Engineer: The target is a deazaflavin-dependent oxidoreductase (nitroreductase family) from an unclassified Mycobacterium.

Target sequence: MAGSKYWYTALLRHTGRRSGKSYATPLMAMRVRDGFLIALPYGTNVDWLRNVQVAGRASLQLRGQTYEVADPVIVDPATALPQLSATMRNAIRWLGVKNYLKLRRASTAITSAPGFPFDSA

Starting nanobody: EVQLVESGGGLVQTGGSLRLSCTASGSLSSLNVMGWYRQVPGTQYELVAGIKSSGSIYYEDSVKGRFTISRDNAKNTLYLQMNSLKPEDTGMYYCAGVDKETNSFSWGQGTQVTVSS

The predicted pose of the binder on its target:
Amino acid sequence: MAGSKYWYTALLRHTGRRSGKSYATPLMAMRVRDGFLIALPYGTNVDWLRNVQVAGRASLQLRGQTYEVADPVIVDPATALPQLSATMRNAIRWLGVKNYLKLRRASTAITSAPGFPFDSA
Amino acid sequence: EVQLVESGGGLVQTGGSLRLSCTASGSLSSLNVMGWYRQVPGTQYELVAGIKSSGSIYYEDSVKGRFTISRDNAKNTLYLQMNSLKPEDTGMYYCAGVDKETNSFSWGQGTQVTVSS
């Protein structure tokens, strides 16, 4: 079964590989069967991504739910597109993005405070 | 960091029109890929329309021919002209973009569009 046709605002919490401090990076996530895809339209040379790759895990907060995610892998369109719904594929083909971060869901979602920012009023 | 502020929402009758604006506190050039999202039930989001700095445009099928996205870099403003509005178009509309340096997402607080029958 293909993934969701909806976009999810998400807050990716990760630990600085040098500082040890917690950081939060706002991202737009695509939900797929076994985890999440995050488009990387400006490539893979960014600090939050390196932090996640070094740790091998992170926390992804969507819509008042928090997911432990693991096994970060950079994938290409040939791997990413089949996991997406037809609607999402149209948008992604338009974007022309060559790199995606795949994060696998490592645990059942844990209900948390209202989600990142579109849930707040 | 670029801050985005949406405006132009309101109450309109079926068949009416609205023009949404999204003004950036900094240069829009830092946000190459921008779009308008609308919240659907269950706090999920549809990408309604997208625009690249190159001028390439995307529309979701349900709004093609009715909505027009445009970008005025001199005014640091993104627009969504919404014509022939339907009750199904009711929702909170958000302007958003992807930061060139971080691949992170920037978005505003939204503007409400309500279409009465």

Analyst: All structures and binding outcomes here are computed predictions, not measurements.

Engineer: Numbering each chain sequentially, the first trial is Y58S+N103K+S104I on the binder. Y58 in CDR2 rests against target N90, A91 and W94. In CDR3, N103 hydrogen-bonds to the target's Y42 and G43 backbone, and S104 grazes target T25 to L27.

Analyst: This is expected to be a much weaker binder, with no reliable placement on the target. Losing the aromatic ring or the asparagine's hydrogen bonds could be responsible, but the edits can't be separated.

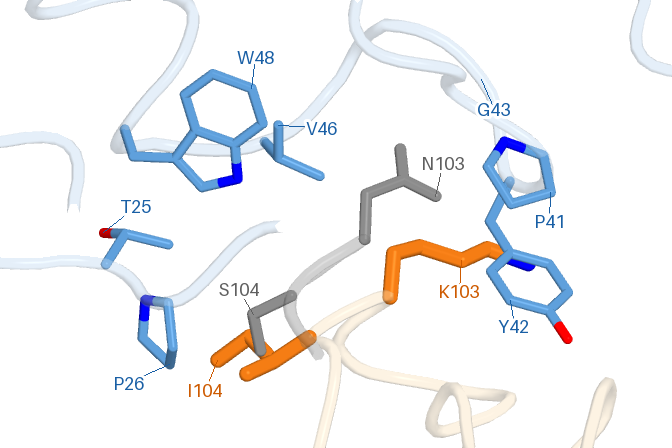
N103K and S104I overlaid on the earlier pose near target P26, Y42 and G43, with old side chains gray, new ones orange and the target blue. Throughout, dashed lines are the polar contacts of just the one model drawn; some don't hold up in repeat predictions, and the text doesn't count them.

Engineer: What about F105W? This CDR3 phenylalanine pairs backbones with target P26 and lies against L27 and M28.

Analyst: It is expected to be a stronger binder and becomes the incumbent. Tryptophan keeps the same contacts, and its larger ring probably covers that hydrophobic strand better.

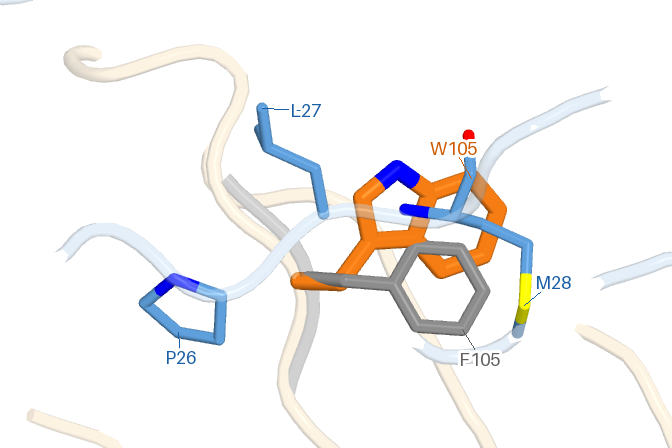
F105W beside target P26, L27 and M28.

Engineer: Next is K100W, where the CDR3 lysine leans on target Y42.

Analyst: Expect a far weaker binder. No dependable pose emerges, perhaps because a rigid indole can't fit where the flexible lysine does.

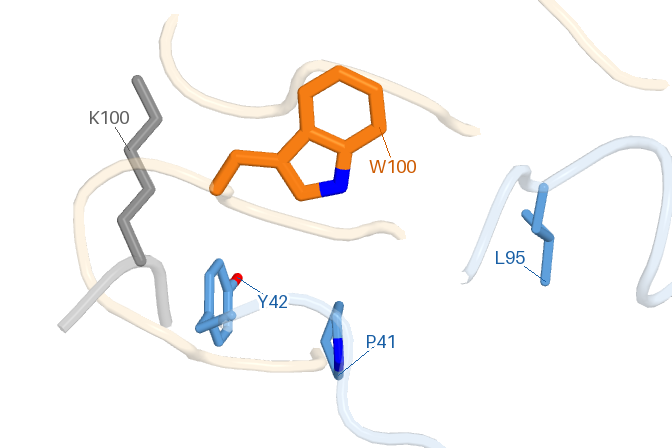
K100W near target P41, Y42 and L95.

Engineer: And N32R+V98T+W105F? N32 in CDR1 hydrogen-bonds to target Y42, V98 in CDR3 touches target P41 and Y42, and W105 covers target L27 and M28.

Analyst: The variant is expected to be a much weaker binder, and its position is uncertain. The starting design docks with phenylalanine at 105, so I suspect the edits beside target Y42.

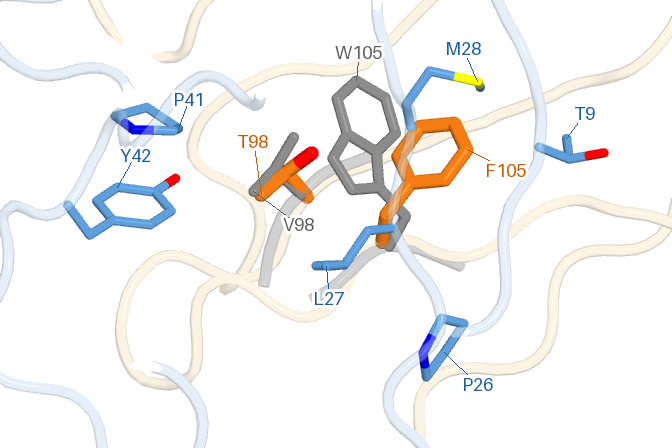
W105F and V98T overlaid on the earlier pose near target L27, M28, P41 and Y42.

Engineer: How does Y58K fare, replacing the ring against target N90, A91 and W94?

Analyst: It too is expected to be a far weaker binder, without a trustworthy pose. As with serine earlier, the flat aromatic surface is gone, which this helix probably needs.

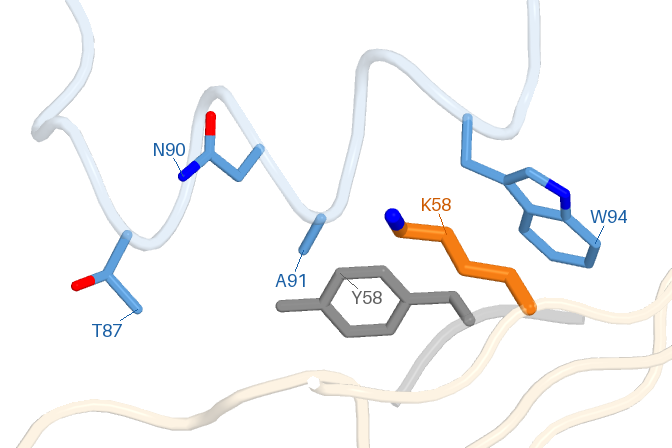
Y58K near target N90, A91 and W94.

Engineer: Consider I57F+A96Y+K100W. I57 in CDR2 brushes target W94, A96 in CDR3 brushes target M28, and K100 meets target Y42.

Analyst: A much weaker binder is expected. F57's backbone bonds to target W94, Y96 grazes it, and W100 touches target Y42. The binder's framework trades contacts, and its N32 loses the bond to Y42. Added bulk may shift the nanobody, though K100W is already damaging alone.

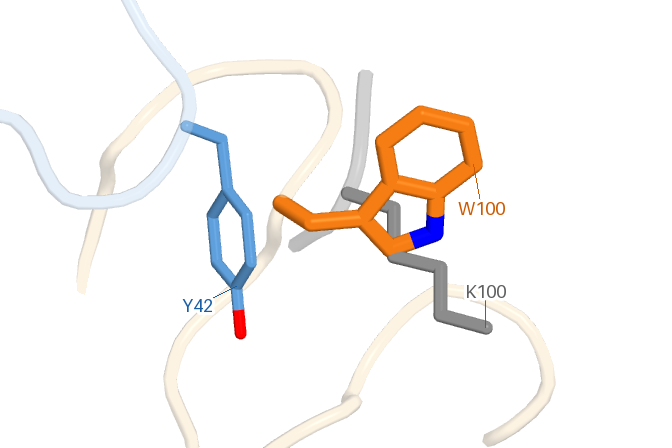
K100W beside target Y42.

Engineer: What of D99E, at a CDR3 aspartate that only skims target Y42?

Analyst: It is expected to bind about as well as the incumbent, which stays. Glutamate keeps the charge and the marginal contact, so its extra length probably matters little.

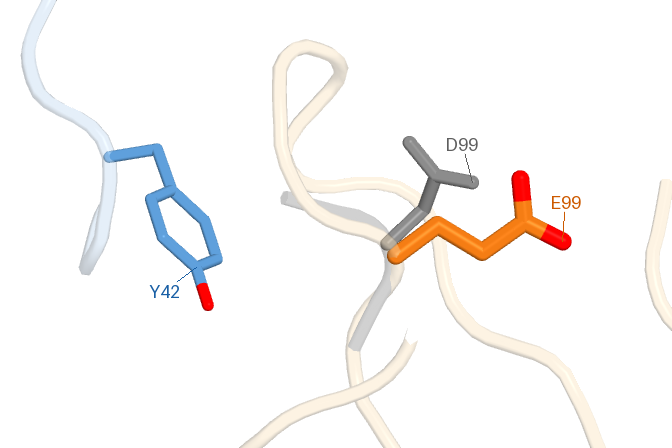
D99E near target Y42.

Engineer: Then V98L, changing the valine against target P41 and Y42?

Analyst: That is expected to be a far weaker binder. Leucine touches both, but the binder's Y45 loses its backbone pairing with target W7, and framework contacts with target Y6 and R63 disappear. Its longer reach may lever the nanobody out of position.

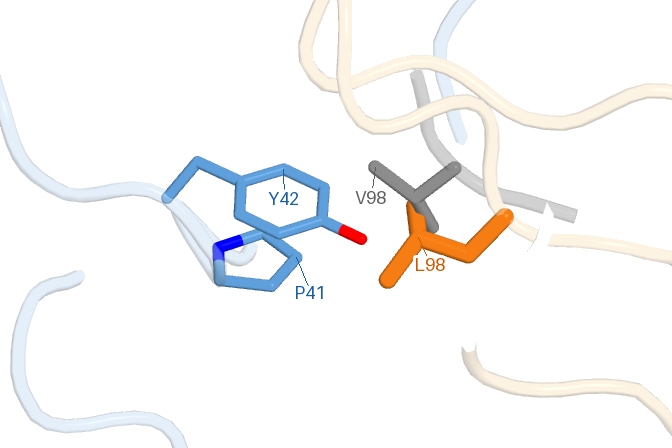
V98L beside target P41 and Y42.

Engineer: Take D99Q+K100L+N103W. All three original residues meet target Y42, with N103 also touching target L40 and bonding to the loop's backbone.

Analyst: We expect a much weaker binder, with no credible pose. Tryptophan may be too bulky to reproduce the amide's bonds, but the other edits could contribute.

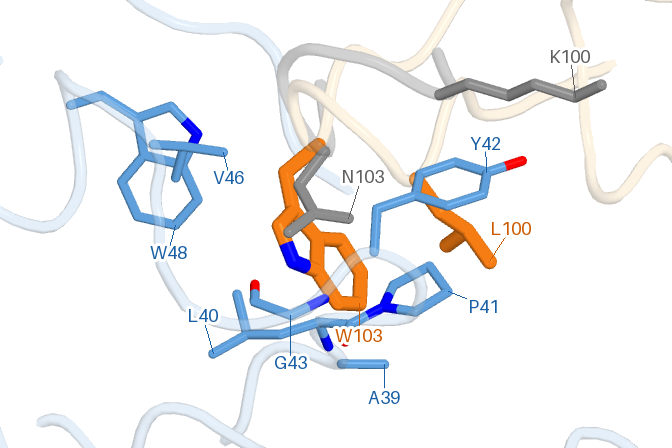
N103W and K100L overlaid on the earlier pose near target L40, Y42 and G43.

Engineer: And S104Y, where serine lightly contacts target T25, P26 and L27?

Analyst: It is expected to be a weaker binder. Tyrosine settles against target T25, P26 and W48, so the added contact doesn't explain the decline.

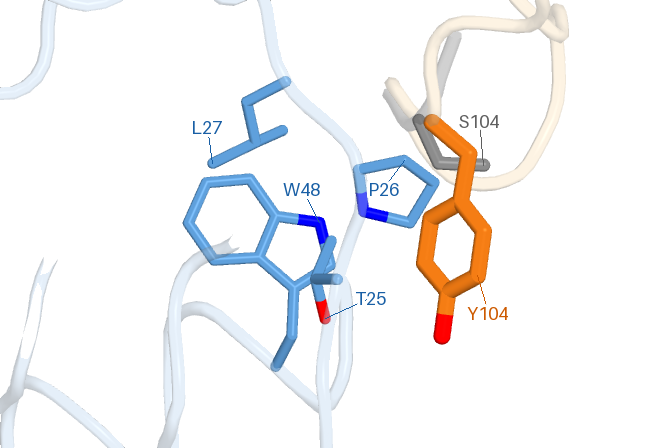
S104Y near target T25, P26 and W48.

Engineer: Now N103Q. The asparagine touches target L40 and Y42 and bonds to the backbone of Y42 and G43.

Analyst: This one is expected to be a stronger binder, and joins F105W in the incumbent. Glutamine preserves those contacts, and an extra methylene may let the same neutral amide reach the backbone more comfortably.

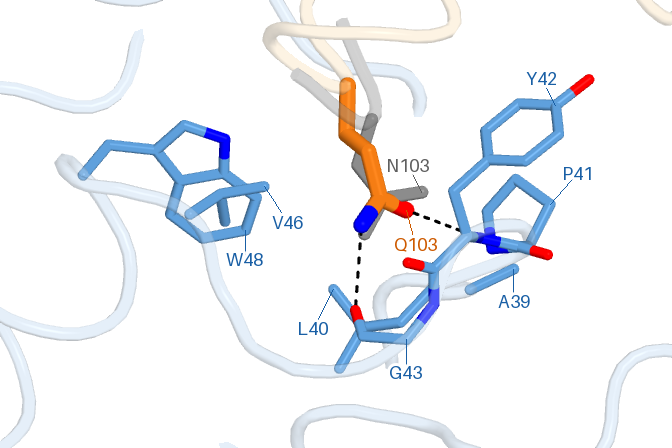
N103Q beside target L40, Y42 and G43.

Engineer: What happens with N32D, at the asparagine that touches and hydrogen-bonds to target Y42?

Analyst: Predicted binding is essentially unchanged, so N32 stays. Aspartate keeps both interactions, and binder V98 gains contact with Y42. Size and hydrogen bonding seem to matter more here than neutrality.

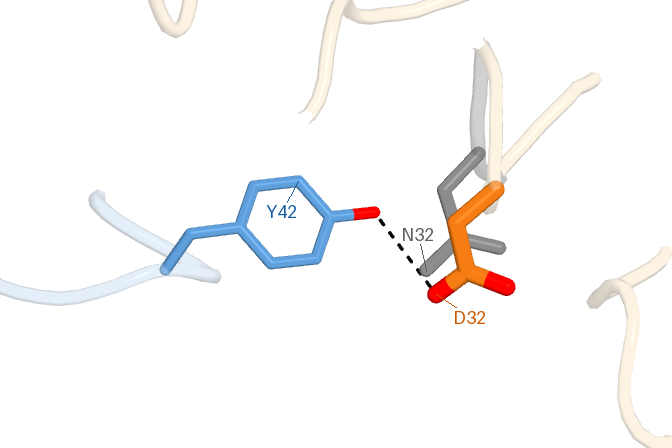
N32D beside target Y42.

Engineer: And V98I, with the valine now resting on target P41?

Analyst: It is expected to be neither a stronger nor a weaker binder, and valine is kept. Isoleucine still meets P41, though binder W107 loses touch with target L27. Unlike leucine, it shares valine's branching next to the backbone, which may explain the tolerance.

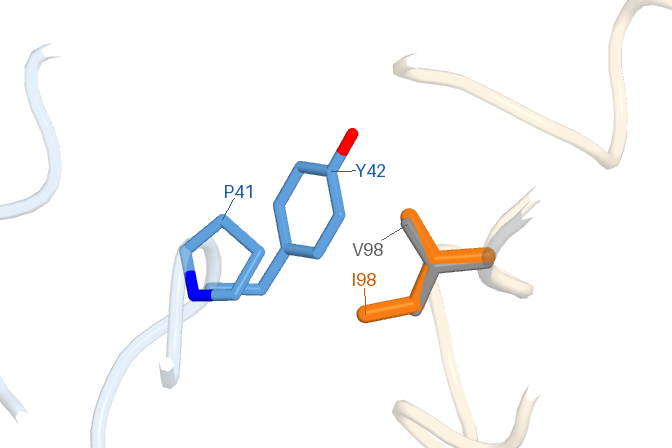
V98I near target P41 and Y42.

Engineer: Next comes V33Y+T102Y+Q103D. V33 in CDR1 contacts target W94 and L95, the backbone of T102 in CDR3 bonds to target W48, and Q103 bonds to the target's Y42 loop.

Analyst: The combination is expected to be a far weaker binder, and its pose is unresolved. The tyrosines may crowd the interface, or aspartate may suit the loop poorly.

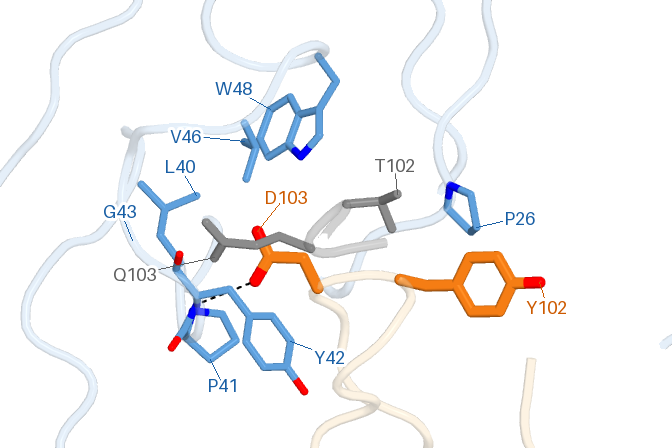
Q103D and T102Y near target Y42, G43 and W48.

Engineer: What about S30I+S56N+S104R? S30 in CDR1 has no lasting target contact, S56 in CDR2 hydrogen-bonds to target W94, and S104 touches target P26.

Analyst: A stronger binder is expected, and all three edits enter the incumbent. R104 lies along target T25 and P26 and bonds to the A24 backbone. N56 bonds to target W94 through its backbone, I30 stays unengaged, and binder K52 stops resting on target L95. Arginine's long reach is a plausible contributor, but no variant isolates it.

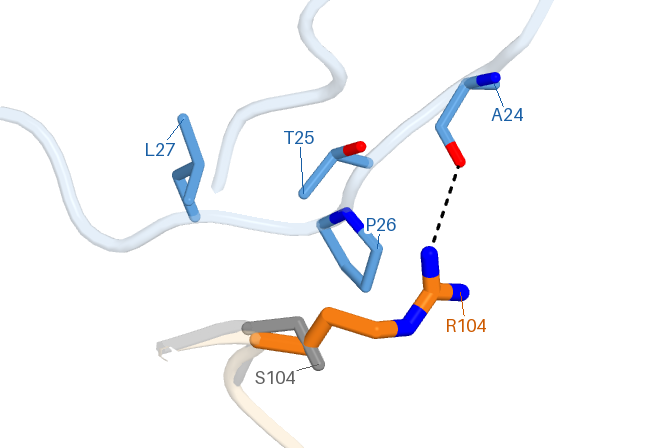
S104R beside target A24, T25 and P26.

Engineer: Then V98S, where valine now just brushes target P41 and Y42?

Analyst: It is expected to be a weaker binder. Serine makes no persistent contact, and binder Q44 loses its hydrogen bond to target Y8. Valine may support the CDR3 loop more than its light contact suggests.

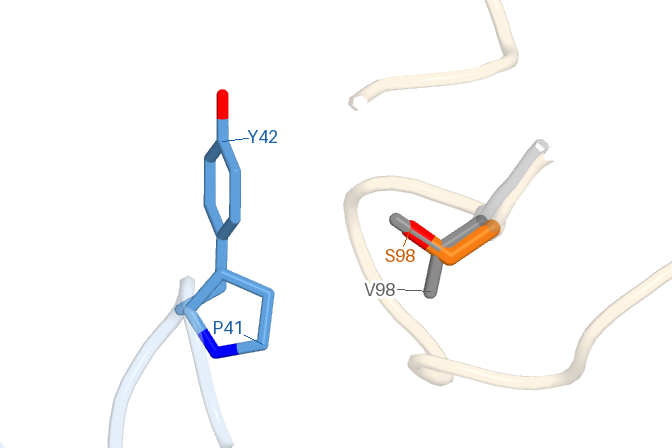
V98S near target P41 and Y42.

Engineer: And D99F+T102S+Q103D? D99 skims target Y42, T102 bonds to target W48, and Q103 touches target L40, Y42 and V46 while bonding to the Y42 and G43 backbone.

Analyst: This is expected to be a much weaker binder. F99 and S102 keep their predecessors' contacts. D103 gains target P41 and W48 but loses V46 and the G43 bond, while binder N32 and Q44 also lose hydrogen bonds. Aspartate can't donate a bond as an amide does, which may matter, though it never appears alone.

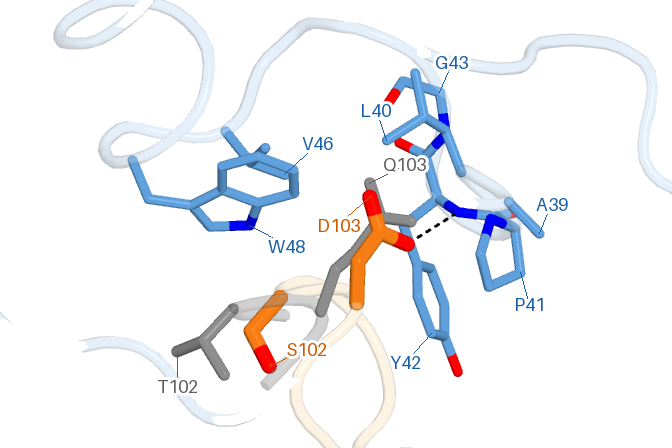
Q103D and T102S near target Y42, G43 and W48.

Engineer: Which design is best overall?

Analyst: The one carrying S30I+S56N+N103Q+S104R+F105W. It has a confident modelled interface and is expected to be a far stronger binder than the start.

Final sequence: EVQLVESGGGLVQTGGSLRLSCTASGSLSILNVMGWYRQVPGTQYELVAGIKSSGNIYYEDSVKGRFTISRDNAKNTLYLQMNSLKPEDTGMYYCAGVDKETQRWSWGQGTQVTVSS

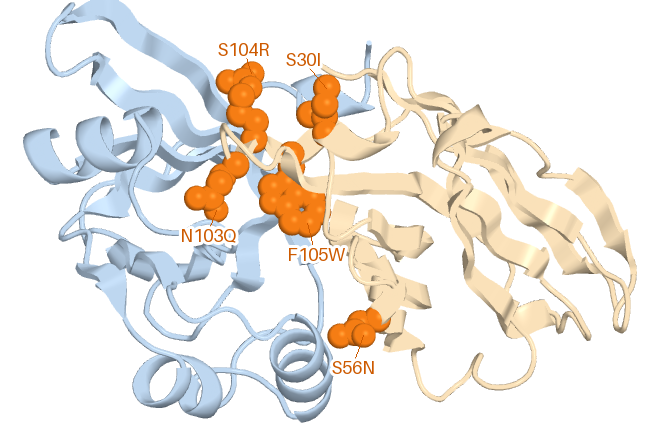
The final complex, with the target pale blue, the binder pale orange and changed side chains as orange spheres.

Engineer: So what does this target want from a binder?

Analyst: The predictions favor a large aromatic at binder 105 over target L27 and M28, and tyrosine at 58 against target A91 and W94. Around target Y42, they favor glutamine at 103, lysine at 100, asparagine or aspartate at 32, and valine or isoleucine at 98. Arginine at 104 fits along target A24 to P26, though its evidence is shared with other edits.

They also favor preserving the framework contacts, including binder Y45's backbone pairing with target W7. On this evidence, avoid lysine at 58, leucine or serine at 98, tryptophan at 100 and tyrosine at 104. Charged or bulky residues at 103 are suspect too, though they appear only in combinations.